Minibinder variants against the cyanophage baseplate Pam3 plug gp18 domain-containing protein

Target sequence: MREIPLRAIPNQRLAVTLDDANWLITVKTARNMMLCDIQRDDVMVIQGSRLIPNAPLIPYACLGSTGNFAVLTEQDELPWWEHFESTQTLIYWGNDDRSETHPAGD

Starting binder: NNYELFISPKQWPLMLELMGDLAALIGAAKTKKDAEEAAKFIKRVFKRKGYKVKVTVEYNKKKKRWDVFVTKQ

The two are predicted to dock like this:
């Protein structure tokens, strides 16, 4: 599981290698909202999607067998670029970073 | 410190809510003792924030390290 640093700017594109995949994340401003594109290994996974708070950005139908992203915000505030270096954080998790583990174990 | 935390503690409550009932990889260490030290710190921080959590330590053979997972209780 990783924090992915976003800059506090209206439009940006990040290239990052995570769990042997090359991710290209585009975050852009459209009037009063943030949009995102996500490519994995040069394949568009989501395009022109609204950047949502506190939920996986890649829906199950598009996911395949790889990780996912989320923007953590306070009180479900909509993601907004001015907060990307303060209260709003992009995170990534891979398949092994999230598991069904019971406290008592099995 | 002899352990690594993958997410800043300020973001831990939001991360915990995002993960729901699943355990989340929050840290790691090279030794079991250091991973258990991380687990104690993580549990204390969550307790002070008012969250009841289970923190577990598991060996990762692929990465040759002790992983620290947190689960909402």
């Amino acid at each position: 599981m990783r924090e992915i640093p976003l800059r506090a700017i209206p439009n940006q594109r990040l290239a990052v290698t995570l769990d042997d995949a090359n991710w290209l994340i585009t975050v852009k401003t459209a009037r009063n909202m943030m949009l995102c594109d996500i490519q994995r290994d040069d394949v568009m996974v989501i395009q022109g999607s609204r950047l949502i708070p506190n939920a996986p950005l890649i829906p199950y139908a598009c996911l395949g067998s790889t990780g996912n992203f989320a923007v953590l915000t306070e009180q479900d505030e909509l993601p907004w670029w001015e907060h990307f270096e303060s209260t709003q954080t992009l995170i990534y998790w891979g398949n092994d970073d999230r598991s069904e583990t019971h406290p008592a174990g099995d | 410190n002899n352990y690594e935390l993958f997410i800043s503690p300020k973001q831990w409550p939001l991360m915990l809510e995002l993960m729901g009932d699943l355990a989340a990889l929050i840290g790691a260490a090279k030794t079991k003792k250091d991973a258990e030290e991380a687990a104690k710190f993580i549990k204390r921080v969550f307790k002070r924030k008012g969250y009841k959590v289970k923190v577990t330590v598991e060996y990762n053979k692929k990465k040759k390290r002790w992983d620290v997972f947190v689960t909402k209780q």

All structures and outcomes described here were computed, and none was measured.

1. Ala24Ser altered a residue in the binder's first strand that grazed target Met1 and Asp97. The mutation was strongly disfavored by the calculation relative to the starting binder, which remained the template (the best design so far). The variant could not be placed reliably on the target, and the sparse original contacts did not explain so large a loss.

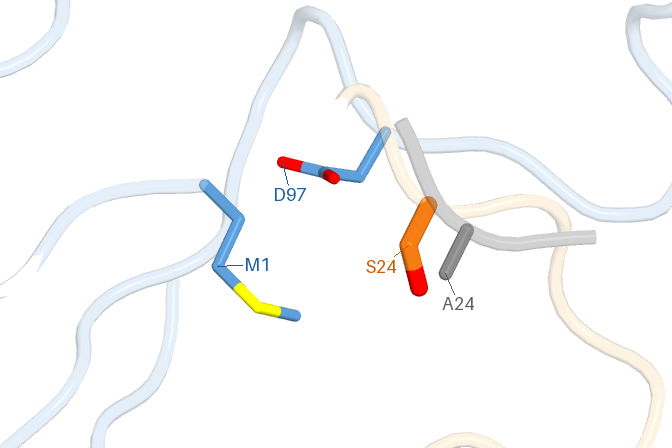
Ala24Ser beside target Met1 and Asp97, with the old side chain gray, the new one orange and target residues blue. Here and below, any dashes link polar atoms that lie close in one sampled model; a bond that most other predictions lack is treated as absent in the text.

2. Leu25Phe changed the next strand residue, which rested against target Asp97 and shared a backbone hydrogen bond with it. Predicted affinity fell sharply. No dependable binding mode emerged, perhaps because the rigid ring could not be accommodated alongside the paired backbones.

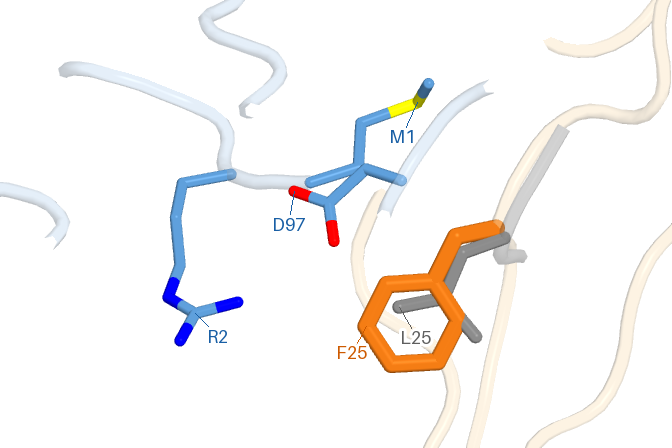
Leu25Phe, laid onto the earlier design's pose, with target Met1, Arg2 and Asp97.

3. Ser8Lys replaced a binder loop residue that hydrogen-bonded to target Glu3 through both backbone and side chain. The variant came out behind in the prediction. Lysine formed a salt bridge with Glu3 instead, which apparently did not compensate for serine's close-range hydrogen bonding.

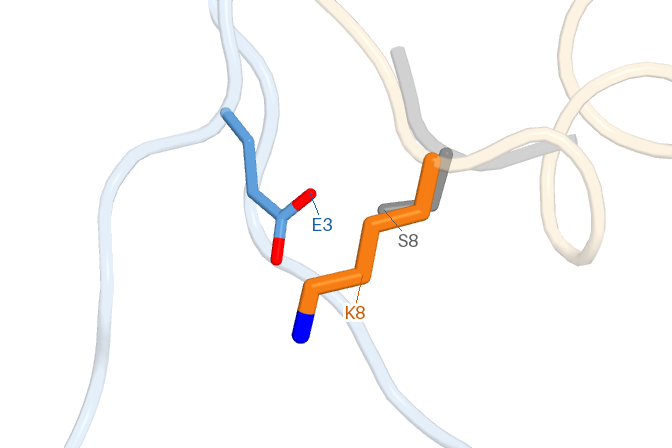
Ser8Lys with target Glu3.

4. Leu14Val shortened a side chain in the binder's first helix that lay against target Leu72 and Thr73. It scored below the template. Its placement was uncertain, but valine's shorter reach and lower helix propensity were plausible causes.

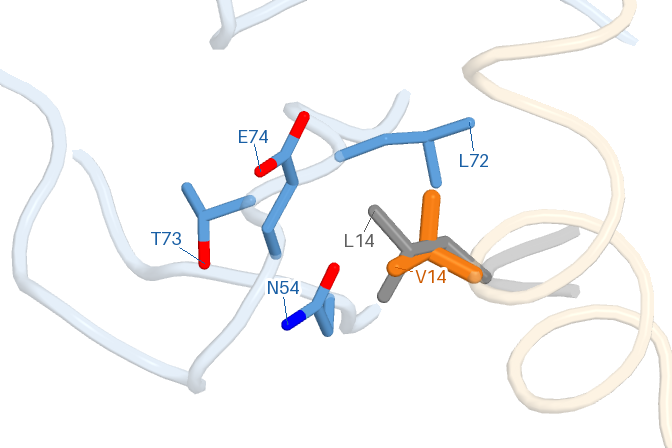
Leu14Val with target Asn54, Leu72, Thr73 and Glu74.

5. Met15Phe, in the same helix, replaced a residue touching target Met1. The calculation strongly disfavored it. The complex was no longer modelled with confidence, suggesting that a flexible chain fitted where a broad ring could not.

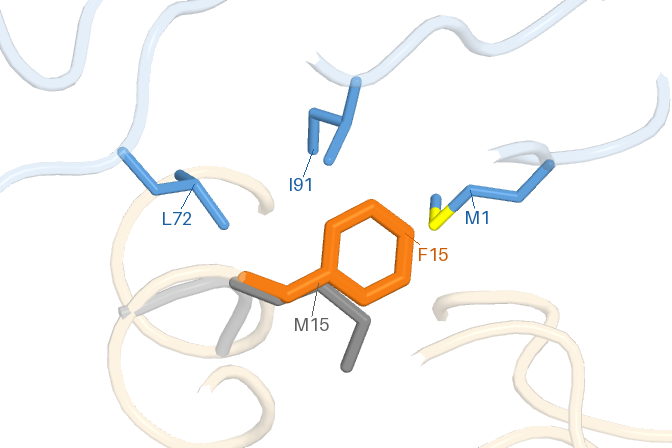
Met15Phe, superimposed on the earlier design's pose, with target Met1, Leu72 and Ile91.

6. Leu18Tyr altered the helix residue seated among target Ala55, Ala70, Leu72, Ile91 and Trp93. The variant scored far below the template. It had no well-defined position on the target, and tyrosine was probably too large, with too polar a tip, for this hydrophobic patch.

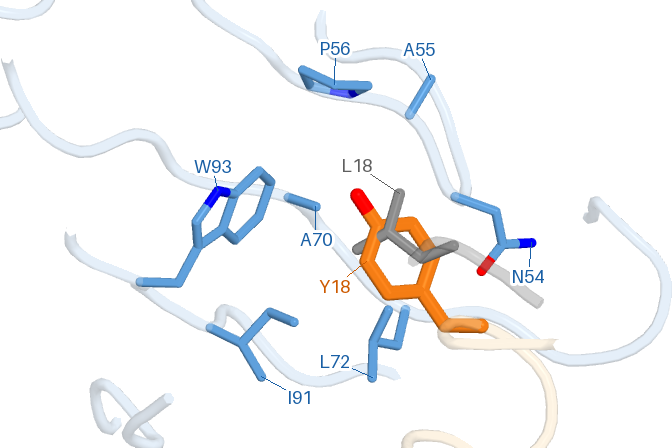
Leu18Tyr among target Ala55, Ala70, Leu72, Ile91 and Trp93.

7. Leu22Arg changed a residue in the loop after the helix that contacted target Arg98, Ser99 and Glu100. Predicted affinity rose, and the variant became the template. Arginine made only glancing contact with target Trp93 and Arg98, so direct interactions did not explain the gain. A positive charge may have suited the acidic residues of the nearby target loop.

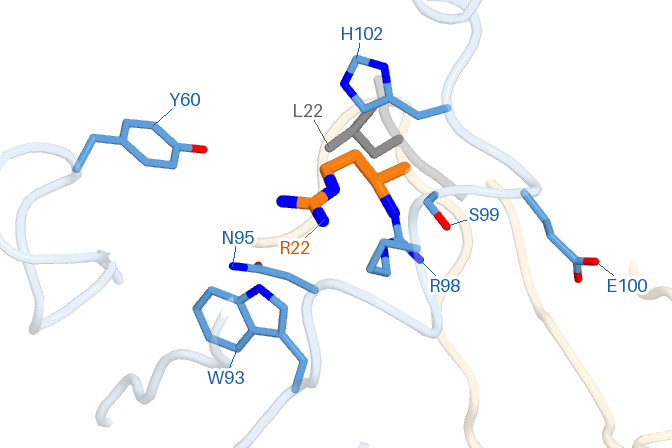
Leu22Arg with target Trp93, Arg98, Ser99 and Glu100.

8. Thr71Lys modified a site in the binder's third strand that had no consistent target contact. Predicted affinity was essentially unchanged, and the mutation was not kept. Lysine reached target Glu100, but an exposed salt bridge may have added little in competition with water.

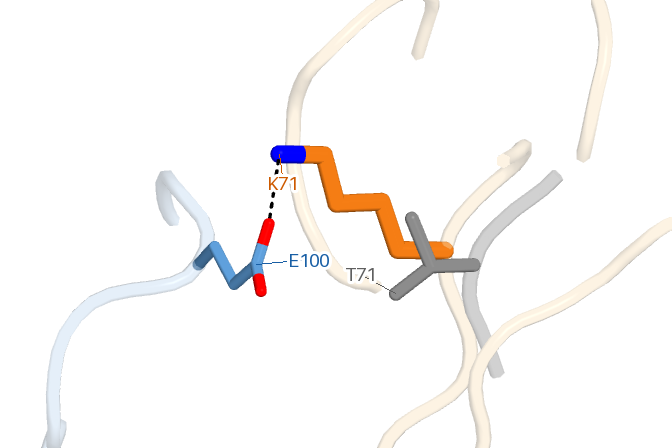
Thr71Lys with target Glu100.

9. Gln11Phe replaced a helix residue that hydrogen-bonded to target Thr89 and the Thr87 backbone while lying against Thr89. The variant came out far ahead in the prediction and became the template, retaining Leu22Arg. The ring contacted target Glu3, Thr87, Gln88 and Thr89. Broad packing over the carbon atoms of these polar residues probably outweighed the lost hydrogen bonds.

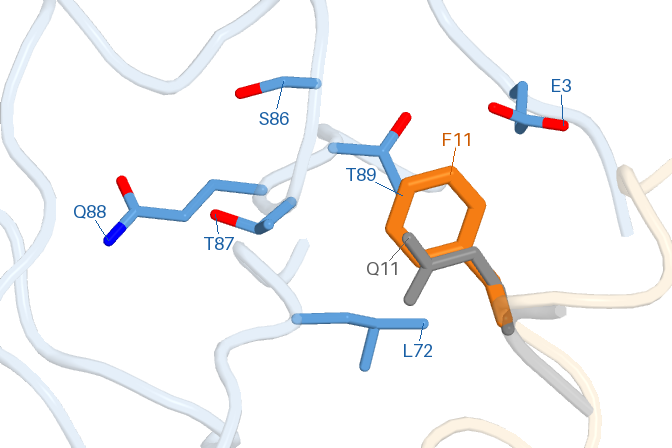
Gln11Phe with target Glu3, Thr87, Gln88 and Thr89.

10. Leu18Ala trimmed the side chain that occupied the target patch of Ala55, Ala70, Leu72, Ile91 and Trp93. Predicted affinity fell. Alanine only brushed target Asn54 and Leu72, presumably leaving the patch underfilled, while binder Arg22 shifted from target Ser99 to Trp93.

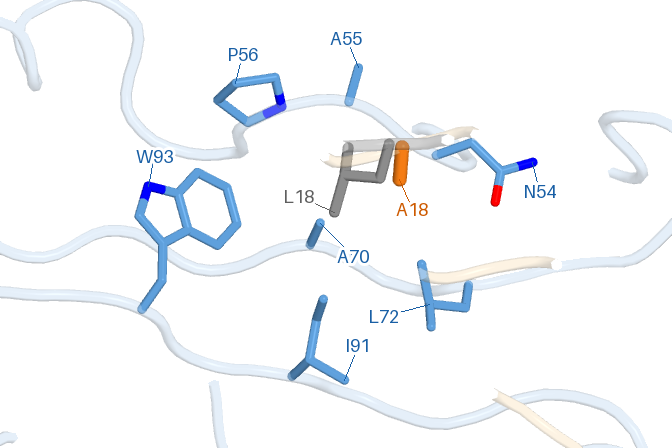
Leu18Ala with target Asn54, Ala55, Ala70, Leu72, Ile91 and Trp93.

11. Lys10Asn changed a helix residue that hydrogen-bonded to the backbone of target Ser86. The mutation was disfavored by the calculation. Asparagine, probably too short to reach, made no lasting target contact, and binder Arg22, Ala24 and Leu25 also lost some packing.

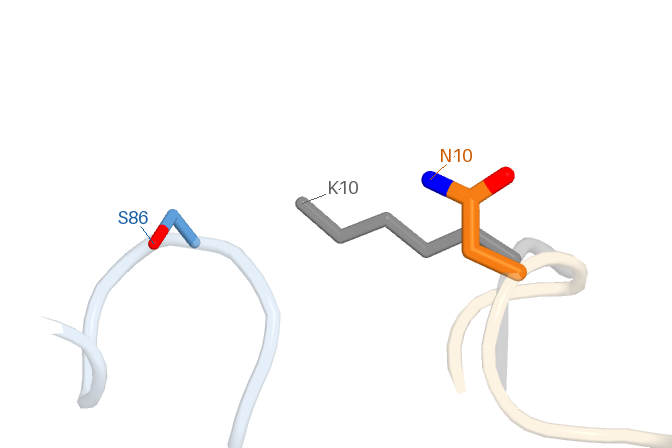
Lys10Asn with target Ser86.

12. Phe11His exchanged the ring that covered target Glu3, Thr87, Gln88 and Thr89. This variant came out far behind in the prediction. Histidine touched target Leu72 and Thr89 and hydrogen-bonded to the latter, but binder Leu14 and Leu18 lost some contacts. A salt bridge also appeared between binder Lys62 and target Asp20. As with glutamine, hydrogen bonding seemed a poor substitute for a nonpolar ring.

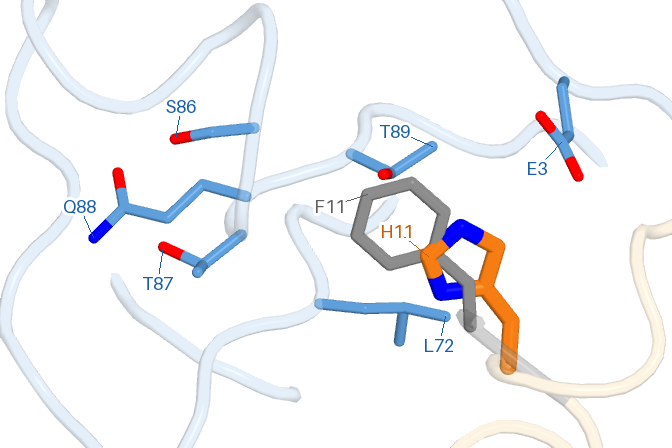
Phe11His with target Glu3, Leu72, Thr87, Gln88 and Thr89.

13. Leu25Arg replaced a strand residue that now touched target Asp96 and hydrogen-bonded through its backbone to target Met1 and Asp97. It scored about level with the template and was not carried forward. Arginine kept backbone bonds to both partners and added a salt bridge to Asp97 and a hydrogen bond to the Asp96 backbone. These gains may have been offset by the loss of salt bridges from binder Glu58 and Lys63 to target Arg98 and Asp96, respectively.

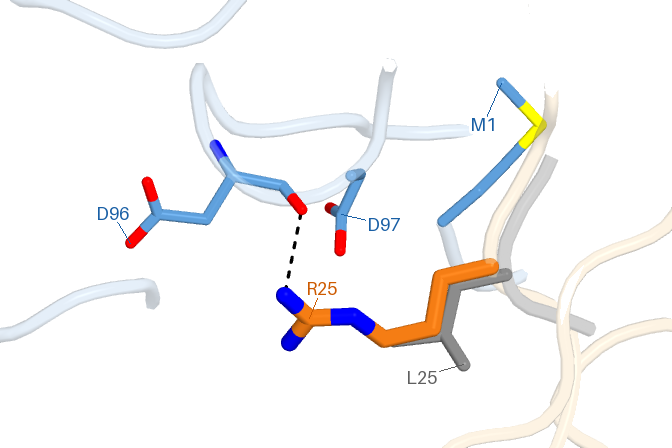
Leu25Arg with target Met1, Asp96 and Asp97.

14. Phe69Leu altered a residue in the binder's third strand that leaned on target Arg98. The variant scored below the template. Leucine still touched Arg98, but binder Leu25 lost its contacts with target Asp96 and Asp97. A flat aromatic face may have supported the arginine, and the loop around it, more effectively.

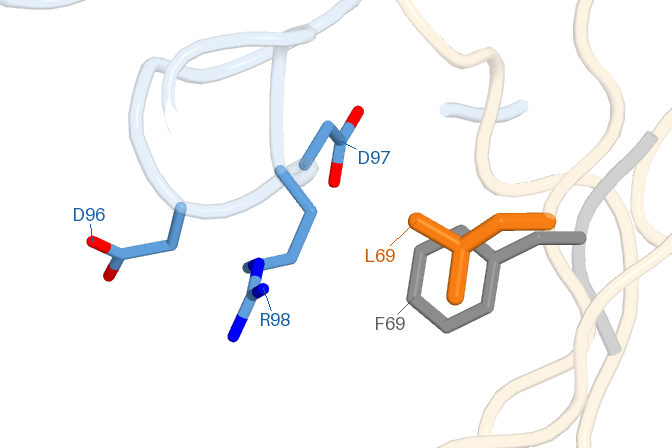
Phe69Leu with target Asp96, Asp97 and Arg98.

15. Leu18Ile substituted an isomer for the leucine contacting target Ala55, Ala70, Leu72, Ile91 and Trp93. Predicted affinity fell steeply. Isoleucine gained target Asn54 but lost Ala70 and Ile91, and contacts shifted elsewhere along the binder helix. Taken with tyrosine and alanine, this suggested that the patch required leucine's shape as well as its hydrophobicity.

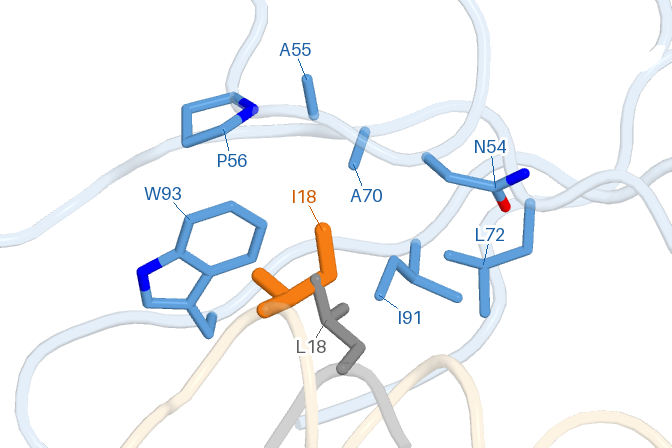
Leu18Ile with target Asn54, Ala55, Ala70, Leu72, Ile91 and Trp93.

16. Asp21Asn neutralized a binder loop residue lying near the similarly charged target Glu100. The calculation showed no real preference, and the template was retained. Asparagine had no persistent target contact, so any repulsion it relieved was probably weak.

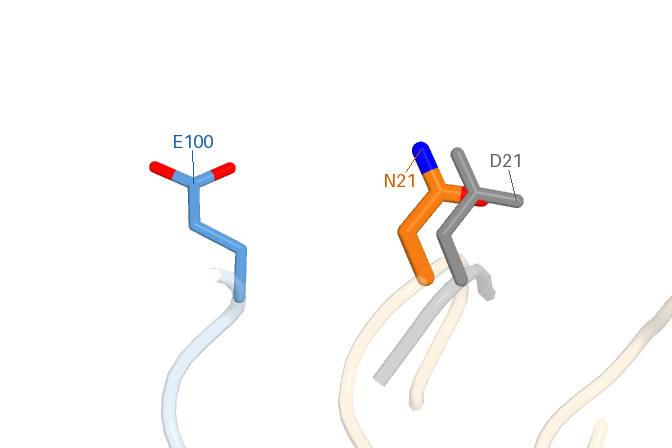
Asp21Asn with target Glu100.

17. Leu14Lys introduced a charge at the helix position that now touched target Leu72, Thr73 and Glu74. The mutation was favored by the calculation and entered the template. Lysine lay against target Asn54 and formed a salt bridge with Asp76. Binder Lys10 and Phe11 gained contact with target Glu74, Phe11 exchanged target Glu3 for Leu72, and binder Glu4 and Phe6 lost contact with target Arg2. Unlike valine, a long, positively charged chain probably suited this acidic edge of the site.

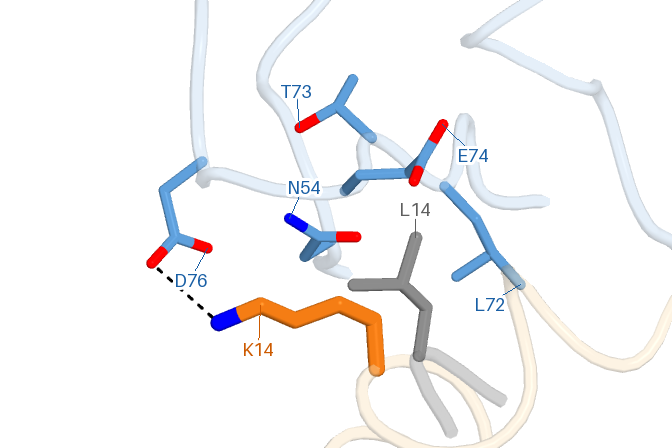
Leu14Lys with target Asn54, Leu72, Thr73, Glu74 and Asp76.

The best design across all rounds was Gln11Phe/Leu14Lys/Leu22Arg, which scored far above the starting binder and had a confidently predicted interface.

Final binder: NNYELFISPKFWPKMLELMGDRAALIGAAKTKKDAEEAAKFIKRVFKRKGYKVKVTVEYNKKKKRWDVFVTKQ

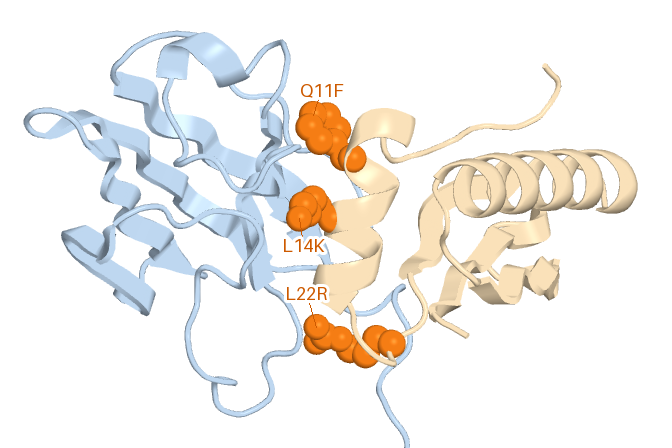
The whole final complex, with the target pale blue, the binder pale orange and the side chains that differ from the start shown as orange spheres.

Overall, the predictions favored an interface built around the binder's first helix. Leucine at position 18 fitted the target's hydrophobic patch around Ala55, Ala70 and Trp93, and phenylalanine at 11 covered target Thr87 to Thr89, with flexible methionine at 15 against target Met1. Long, basic side chains were preferred at the margins: lysine at 10 for the backbone of target Ser86, lysine at 14 for target Asp76, and arginine at 22 near target Ser99. The predictions also favored serine at 8 beside target Glu3, alanine at 24 against target Met1, and phenylalanine at 69 against target Arg98. Binder position 25 hydrogen-bonded through its backbone and accepted either leucine or arginine.

The binder substitutions to avoid, according to the calculation, were aromatic rings at 15, 18 and 25, beta-branched residues at 14 and 18, polar residues at 11 and 24, shorter side chains at 10 and 18, and lysine at 8. An added salt bridge was not sufficient by itself, since those formed from positions 8, 25 and 71 brought no rise in predicted affinity.